The target was a GIY-YIG homing endonuclease from Lachnospiraceae.

Target sequence: MANWYKNLYVGETAKGRERKIRHQVNRGRFLPGLYLITYAANEKDQLDIIESRYLVQKRVRNTLPEIIGVAFGYQEALEIVREIAEEAFENTGDCDFRHFLQSNTPRQSSGASNL

Starting nanobody, numbered sequentially along the chain: EVQLVESGGGLVQPGGSLRLSCAASGRTGPIQAMAWFRQAPGQEREFVAGIRLSDGTTLYADSVRGRFTNSRDNSKNTLYLQMNSLRAEDTAVYYCAALIVKVRPEGGRDTGGVYWGQGTLVTVSS

In silico complex, binder last:
């Protein structure tokens, strides 16, 4: 079973398909063009973008860090990373995404992008 | 390589106004967001106001909402902070910061950097 961030970032084209995405990924399967944003596997880096096709490899599934976001297409995945960076910057003035994400609680927002 | 230069700080009486400017120059890639932070003696640096350059969304700390206005000159990469109805508790060094997001291919690269100016002192005192 994959480990999912509680406030999952969902790309615009992935909205409305979150349940299916979770179902397939939890079973070690993929959707064409689906990318996962995860914590990085090492301490030097903060986030990774992983094409879901690689989930067919047992090594990848067994070492998959917490999934922070989902997107269709690499550009949409990059937009999620940029959104996380903007939020961390506004909150802490730095780029410590892991600290920001681990301390983040959902807020009533005036815009949908504040998840 | 981004250089940020703040200006407009100074001494002002309570109820007064100041306008801070932050000019960004140099080259690294597109600036994703810019913001003002401030730090009073003995306190942690705190967010004041920000703008996301992708869509122009502005954000304000609750302590300054309605008194401060953030704006940007799109043609000059210059961020402004109009500070009205200043209070003694607004006394601080005000810093401009810029967020640059580096595109990384896969695995393990720093996905962003923050650049800071030197700061400009704002003193609100009788």
């Amino acid at each position: 079973m994959a480990n999912w961030y509680k406030n999952l970032y969902v790309g615009e084209t992935a909205k409305g398909r979150e349940r299916k995405i979770r179902h397939q990924v939890n079973r070690g399967r993929f959707l064409p063009g689906l990318y996962l944003i995860t914590y990085a596997a090492n301490e030097k880096d903060q986030l990774d973008i992983i094409e879901s096709r690689y989930l067919v490899q047992k090594r990848v599934r067994n070492t998959l860090p917490e999934i922070i976001g989902v997107a269709f297409g690499y550009q949409e995945a990059l937009e999620i990373v940029r959104e996380i960076a903007e939020e961390a910057f506004e909150n802490t003035g730095d780029c410590d995404f892991r600290h920001f994400l681990q301390s983040n609680t959902p807020r009533q927002s005036s815009g949908a992008s504040n998840l | 390589e981004v250089q940020l230069v703040e200006s407009g700080g100074g001494l002002v009486q309570p109820g007064g106004s100041l306008r801070l400017s932050c000019a960004a120059s140099g080259r690294t890639g597109p600036i994703q967001a810019m913001a003002w932070f401030r730090q009073a003696p003995g306190q942690e640096r705190e967010f004041v106001a920000g703008i996301r350059l992708s869509d122009g969304t502005t954000l304000y700390a609750d302590s300054v909402r309605g008194r401060f206005t953030n704006s940007r000159d799109n043609s000059k990469n210059t961020l402004y902070l109009q500070m009205n109805s200043l209070r003694a508790e607004d006394t601080a060094v005000y810093y401009c910061a810029a967020l640059i997001v580096k595109v990384r291919p896969e695995g393990g690269r720093d996905t962003g950097g923050v650049y800071w100016g030197q700061g400009t002192l704002v003193t609100v005192s009788s």

All structures and binding changes described here came from computer prediction, not from lab measurements.

Round 1 changed V to Y at position 103 and T to F at position 111, both in the nanobody's CDR3, and was predicted to be deleterious. V103 had rested against target L78, and T111 against target V81. The variant could not be placed reliably on the target, so its new contacts were unknown. Aromatic rings may have been too bulky for these spots on the helix. The starting design remained the parent sequence, meaning the best so far and the base for the next changes.

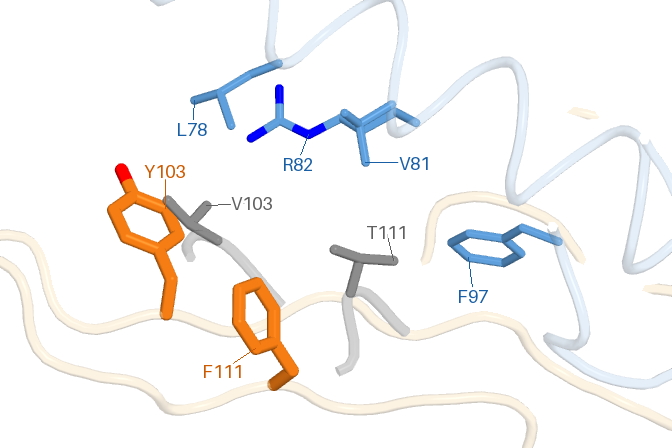
V to Y at position 103 and T to F at position 111, overlaid on the parent's pose near target L78, V81, R82 and F97, with old side chains gray, new ones orange and target residues blue. The close-ups each come from a single predicted structure, whose polar contacts are dashed; the discussion ignores those that don't recur across predictions.

Round 2 tried L to V at position 99 and T to V at position 111, a pair predicted to be damaging. Binder L99 had lain across target A85, E86 and F89. No dependable complex emerged, but valine is shorter than leucine and may have failed to span that patch, while at 111 it removed a hydroxyl. Both changes were dropped.

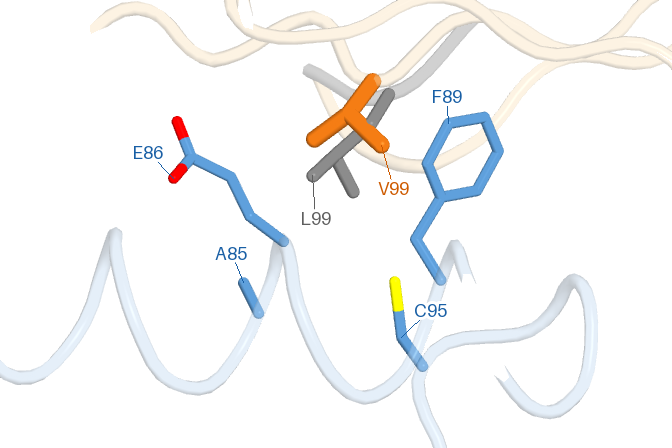
L to V at position 99, overlaid on the parent's pose beside target A85, E86, F89 and C95.

In round 3, L to N at position 99 came with R to Y at position 109. The prediction was deleterious, and the parent sequence stood. Binder R109 had only grazed target D45, though tyrosine gave up a charge that complemented it. Asparagine put a short polar group where leucine had covered target A85 and F89. Either could have mattered, and the variant's pose was too uncertain to tell.

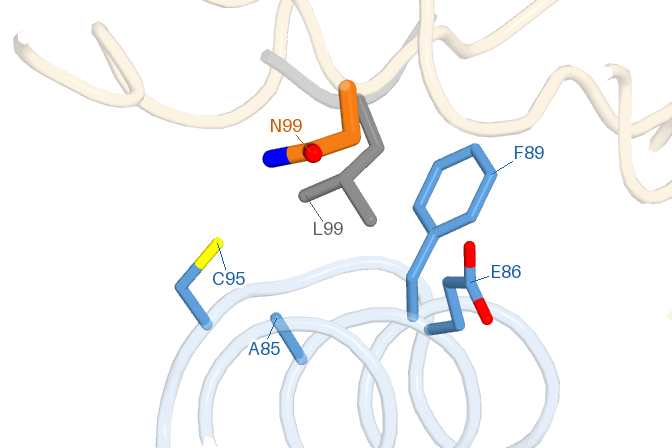
L to N at position 99, superimposed on the parent's pose with target A85, E86, F89 and C95.

Round 4 combined R to L at position 104, D to P at position 110 and V to K at position 114. This CDR3 set was predicted to be damaging and was discarded. In the parent sequence, R104 made a backbone hydrogen bond to target Y74, D110 brushed target D45, and V114 sat against target F89 and D94. With no trustworthy new pose, the suspects were proline constraining the loop and lysine bringing charge next to an aromatic ring.

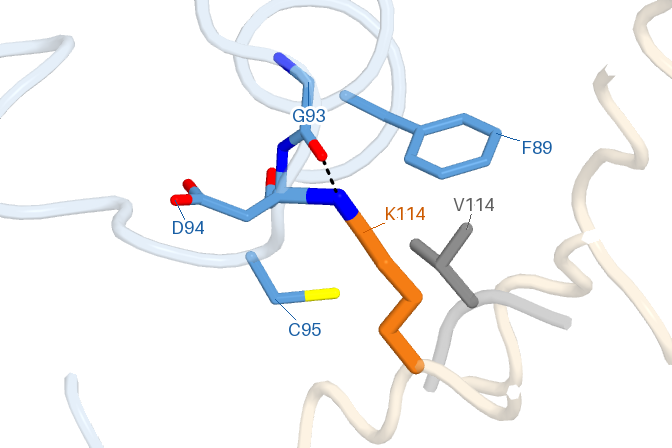
V to K at position 114, shown with target F89, G93, D94 and C95.

Round 5 introduced A to L at position 97, E to F at position 106 and D to E at position 110, with a deleterious predicted effect. Binder A97 had touched target F89, whereas E106 had no consistent partner. Leucine may have crowded F89, and glutamate kept a negative charge near target D45. The complex was not modelled convincingly, and none of the changes was kept.

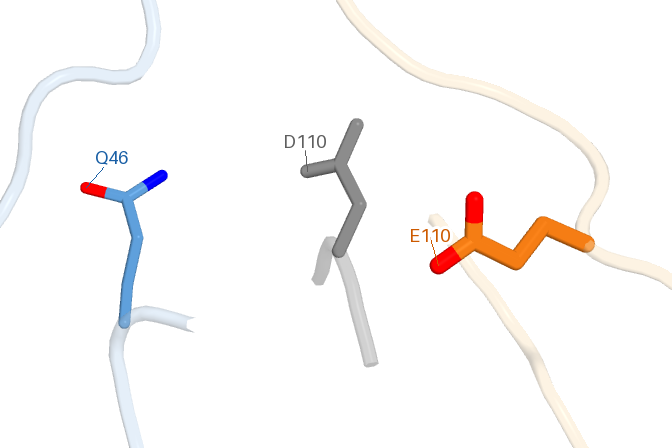
D to E at position 110, overlaid on the parent's pose next to target Q46.

Round 6 paired Q to D at position 32, in CDR1, with R to L at position 104. Together they were predicted to be damaging, leaving the parent sequence as it was. Binder Q32 had leaned on target R82 and E86 and hydrogen-bonded to the latter. Aspartate could attract the arginine but repel the glutamate, and the bond at 104 had used the backbone. With no reliable placement, the contacts did not explain the result.

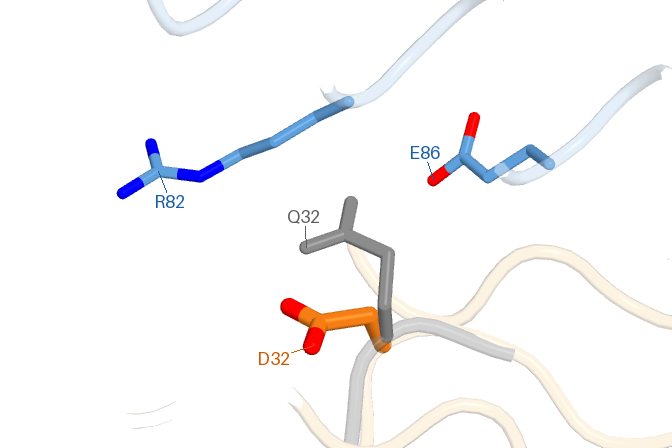
Q to D at position 32, laid onto the parent's pose with target R82 and E86.

Round 7 made R to K at position 52, in CDR2, and T to N at position 111. These were predicted to be deleterious and were set aside. Binder R52 had formed salt bridges with target E86 and E90. Lysine keeps the charge but lacks the broad guanidinium group that helps arginine engage neighboring carboxylates. That was only a possible cause, since the pose was uncertain and the residue touching target V81 had changed too.

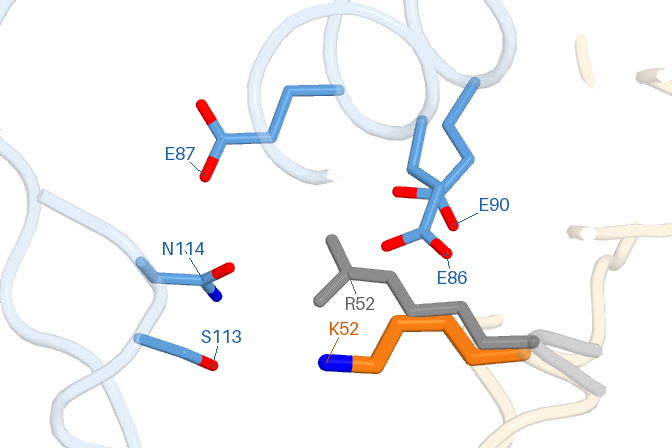
R to K at position 52, overlaid on the parent's pose near target E86, E87, E90, S113 and N114.

For round 8, A to Y at position 97 and A to E at position 98 gave a damaging prediction. Binder A97 had contacted target F89 directly, and A98 had only skimmed it. The variant found no convincing fit, perhaps because a large ring and a charge were hard to accommodate at the base of CDR3. Both alanines stayed.

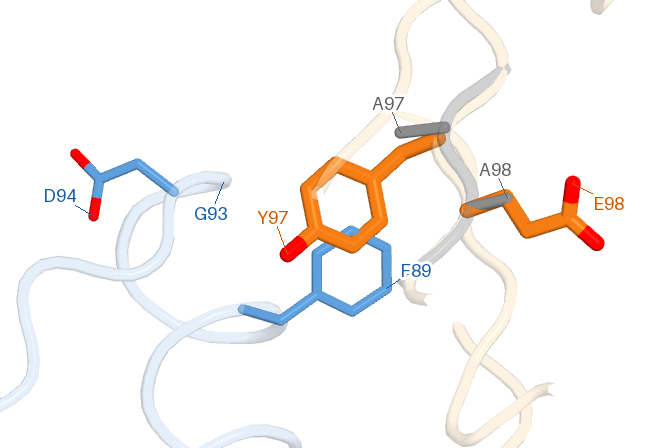
A to Y at position 97 and A to E at position 98, superimposed on the parent's pose by target F89, G93 and D94.

Round 9 tested A to I at position 35 and R to H at position 104, and was predicted to be deleterious. Binder A35 was another small residue against target F89, so isoleucine may have taken up room the ring needed. Whether the backbone bond from 104 to target Y74 survived could not be read from the uncertain model. The parent sequence was retained.

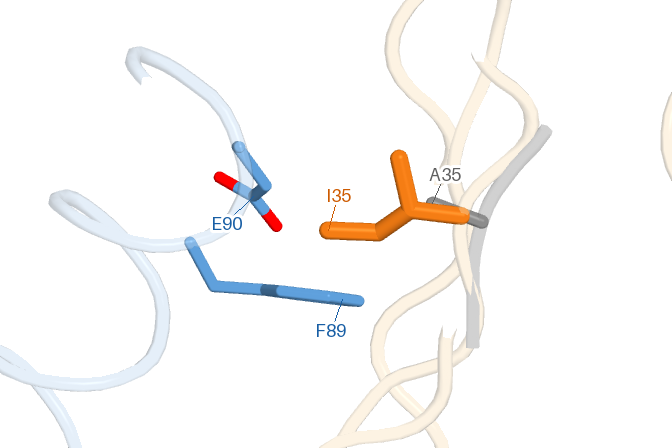
A to I at position 35, overlaid on the parent's pose beside target F89 and E90.

Round 10 brought A to V at position 97, D to L at position 110 and V to I at position 114. The combination was predicted to be damaging and was not kept. It enlarged binder residues 97 and 114, which both touched target F89, and put a bulky hydrophobe where D110 had brushed target D45. Crowding was plausible, although no secure pose was available to confirm it.

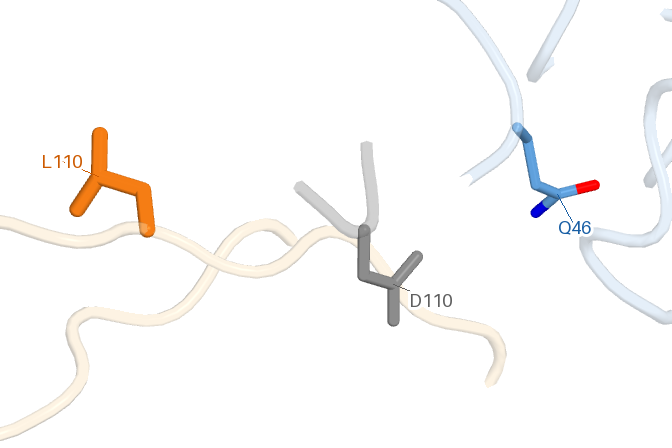
D to L at position 110, laid onto the parent's pose next to target Q46.

Round 11 joined Q to D at position 32 with D to A at position 110, and was predicted to be strongly beneficial. Binder D32 traded the old hydrogen bond to target E86 for a salt bridge with target R82. Binder A110 formed backbone-to-backbone hydrogen bonds with target Q46 and L47, and binder G108 did likewise with target I49, while binder V101 lost its contact with R82. CDR3 now ran along a target strand, a gain that backbone alone can supply if side chains leave room.

A small, uncharged residue at 110 probably allowed that approach. This would fit the earlier variants, since glutamate and leucine are larger and proline cannot donate a backbone hydrogen bond. Still, D32 had also appeared in the damaging round 6, and neither change was tested alone. Both entered the parent sequence.

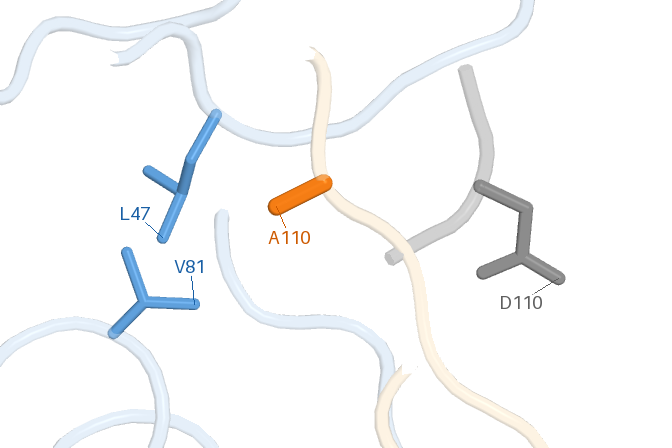
D to A at position 110 near target L47 and V81, with the old binder laid onto the new pose.

Round 12 changed L to Y at position 59 and V to R at position 114, with a strongly deleterious predicted result. Binder L59 had rested on target E90 and L115, and V114 had nestled among target F89, G93, D94 and C95. The variant no longer had a reliable pose. Arginine, like lysine earlier, may have been too long and polar for that site despite the nearby aspartate, though the tyrosine could also have contributed. Both were rejected.

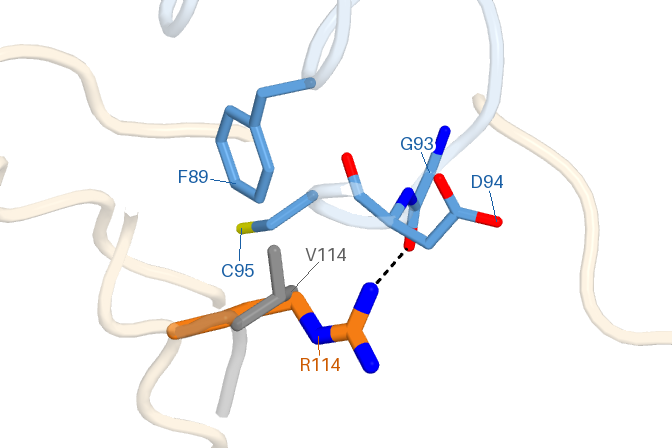
V to R at position 114, shown with target F89, G93, D94 and C95.

Round 13 applied A to Y at position 97, G to S at position 112 and V to I at position 114. They were predicted to be severely damaging, so the round 11 design remained the parent sequence. Binder G112 had lightly touched target Q46, C95 and F97, and A97 and V114 had both met target F89. Every change added volume, suggesting overpacking, but the model was too unsure to locate a clash.

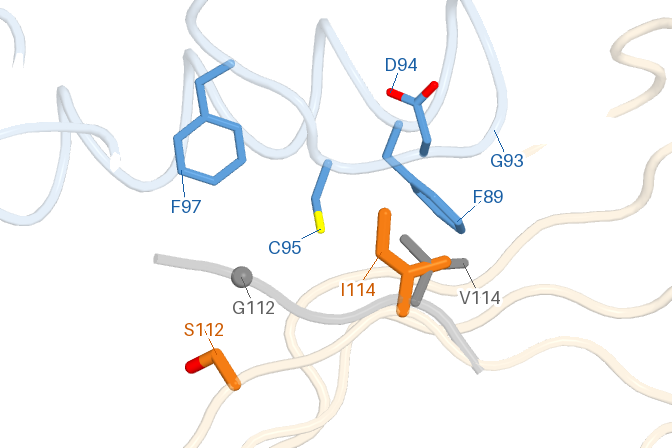
V to I at position 114 and G to S at position 112, overlaid on the parent's pose near target F89, G93, D94, C95 and F97.

Round 14 comprised T to S at position 57, L to M at position 99 and G to D at position 113, and was predicted to be advantageous. Binder M99 kept leucine's contacts with target A85, E86 and F89 and also reached C95. Position 57 had no stable partner before or after, and D113 lost glycine's faint contact with C95. The longer, flexible methionine was the likeliest contributor, consistent with the poor predictions for valine and asparagine, though it was not isolated. All three changes were carried forward.

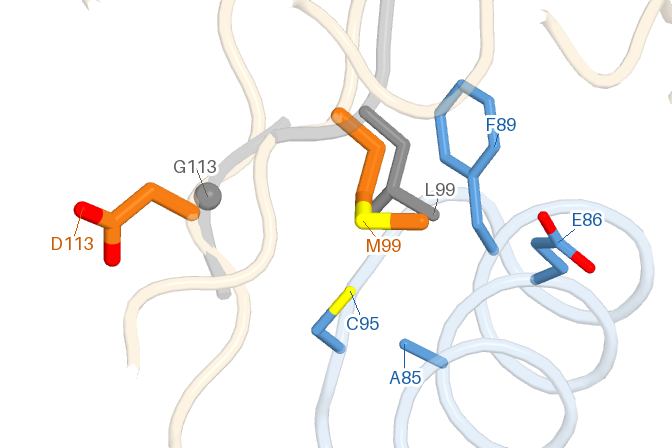
L to M at position 99 and G to D at position 113, with target A85, E86, F89 and C95.

In round 15, M to H at position 34 and T to N at position 111 were predicted to be beneficial. Binder residue 34 only grazed target F89 either way. T111 had loosely touched target K44, D45, Q46 and F97, whereas N111 settled against D45 and hydrogen-bonded to it and to the Q46 backbone. Binder A110 also gained contact with target V81. The amide seemed well suited to this polar edge. It had been part of the deleterious round 7, but alongside K52 and before CDR3 paired with the strand, so context may have mattered. Both changes were kept.

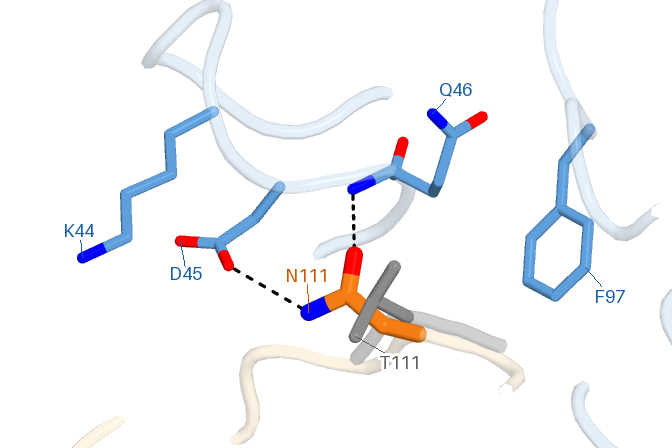
T to N at position 111, shown with target K44, D45, Q46 and F97.

The round 15 design was the best overall, with a confidently modelled interface and far better predicted binding than the start: EVQLVESGGGLVQPGGSLRLSCAASGRTGPIDAHAWFRQAPGQEREFVAGIRLSDGSTLYADSVRGRFTNSRDNSKNTLYLQMNSLRAEDTAVYYCAAMIVKVRPEGGRANGDVYWGQGTLVTVSS

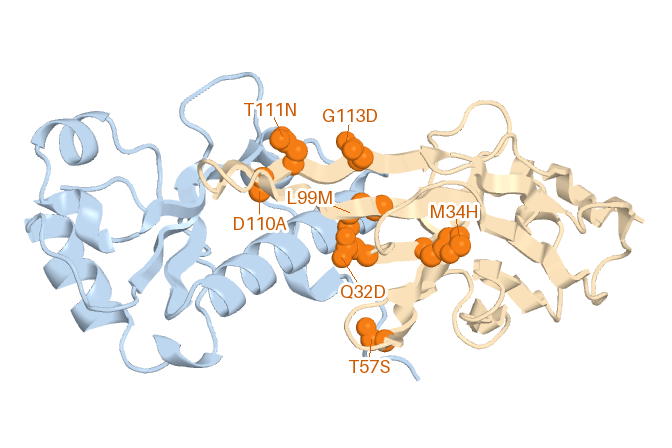
The whole final complex, with the target pale blue, the binder pale orange and side chains that differ from the start as orange spheres.

The predictions favored a binder that enclosed target F89 with small side chains at 33, 35 and 97, valine at 114, framework F37 and a long, flexible hydrophobe at 99. Along the same helix, they favored keeping V101 against target R82, V103 against L78, and R52 paired with E86 and E90. D32 belonged to the largest gain, although its salt bridge was not among the final contacts. At the target strand from Q46 to I49, they favored backbone pairing through binder G108 and a small, uncharged A110, with R109 and N111 engaging target D45.

The changes to avoid, judging only from combined variants, were extra bulk at binder 35, 97 or 114, shorter side chains at 99, long positive ones at 114, and proline, acidic or large residues at 110.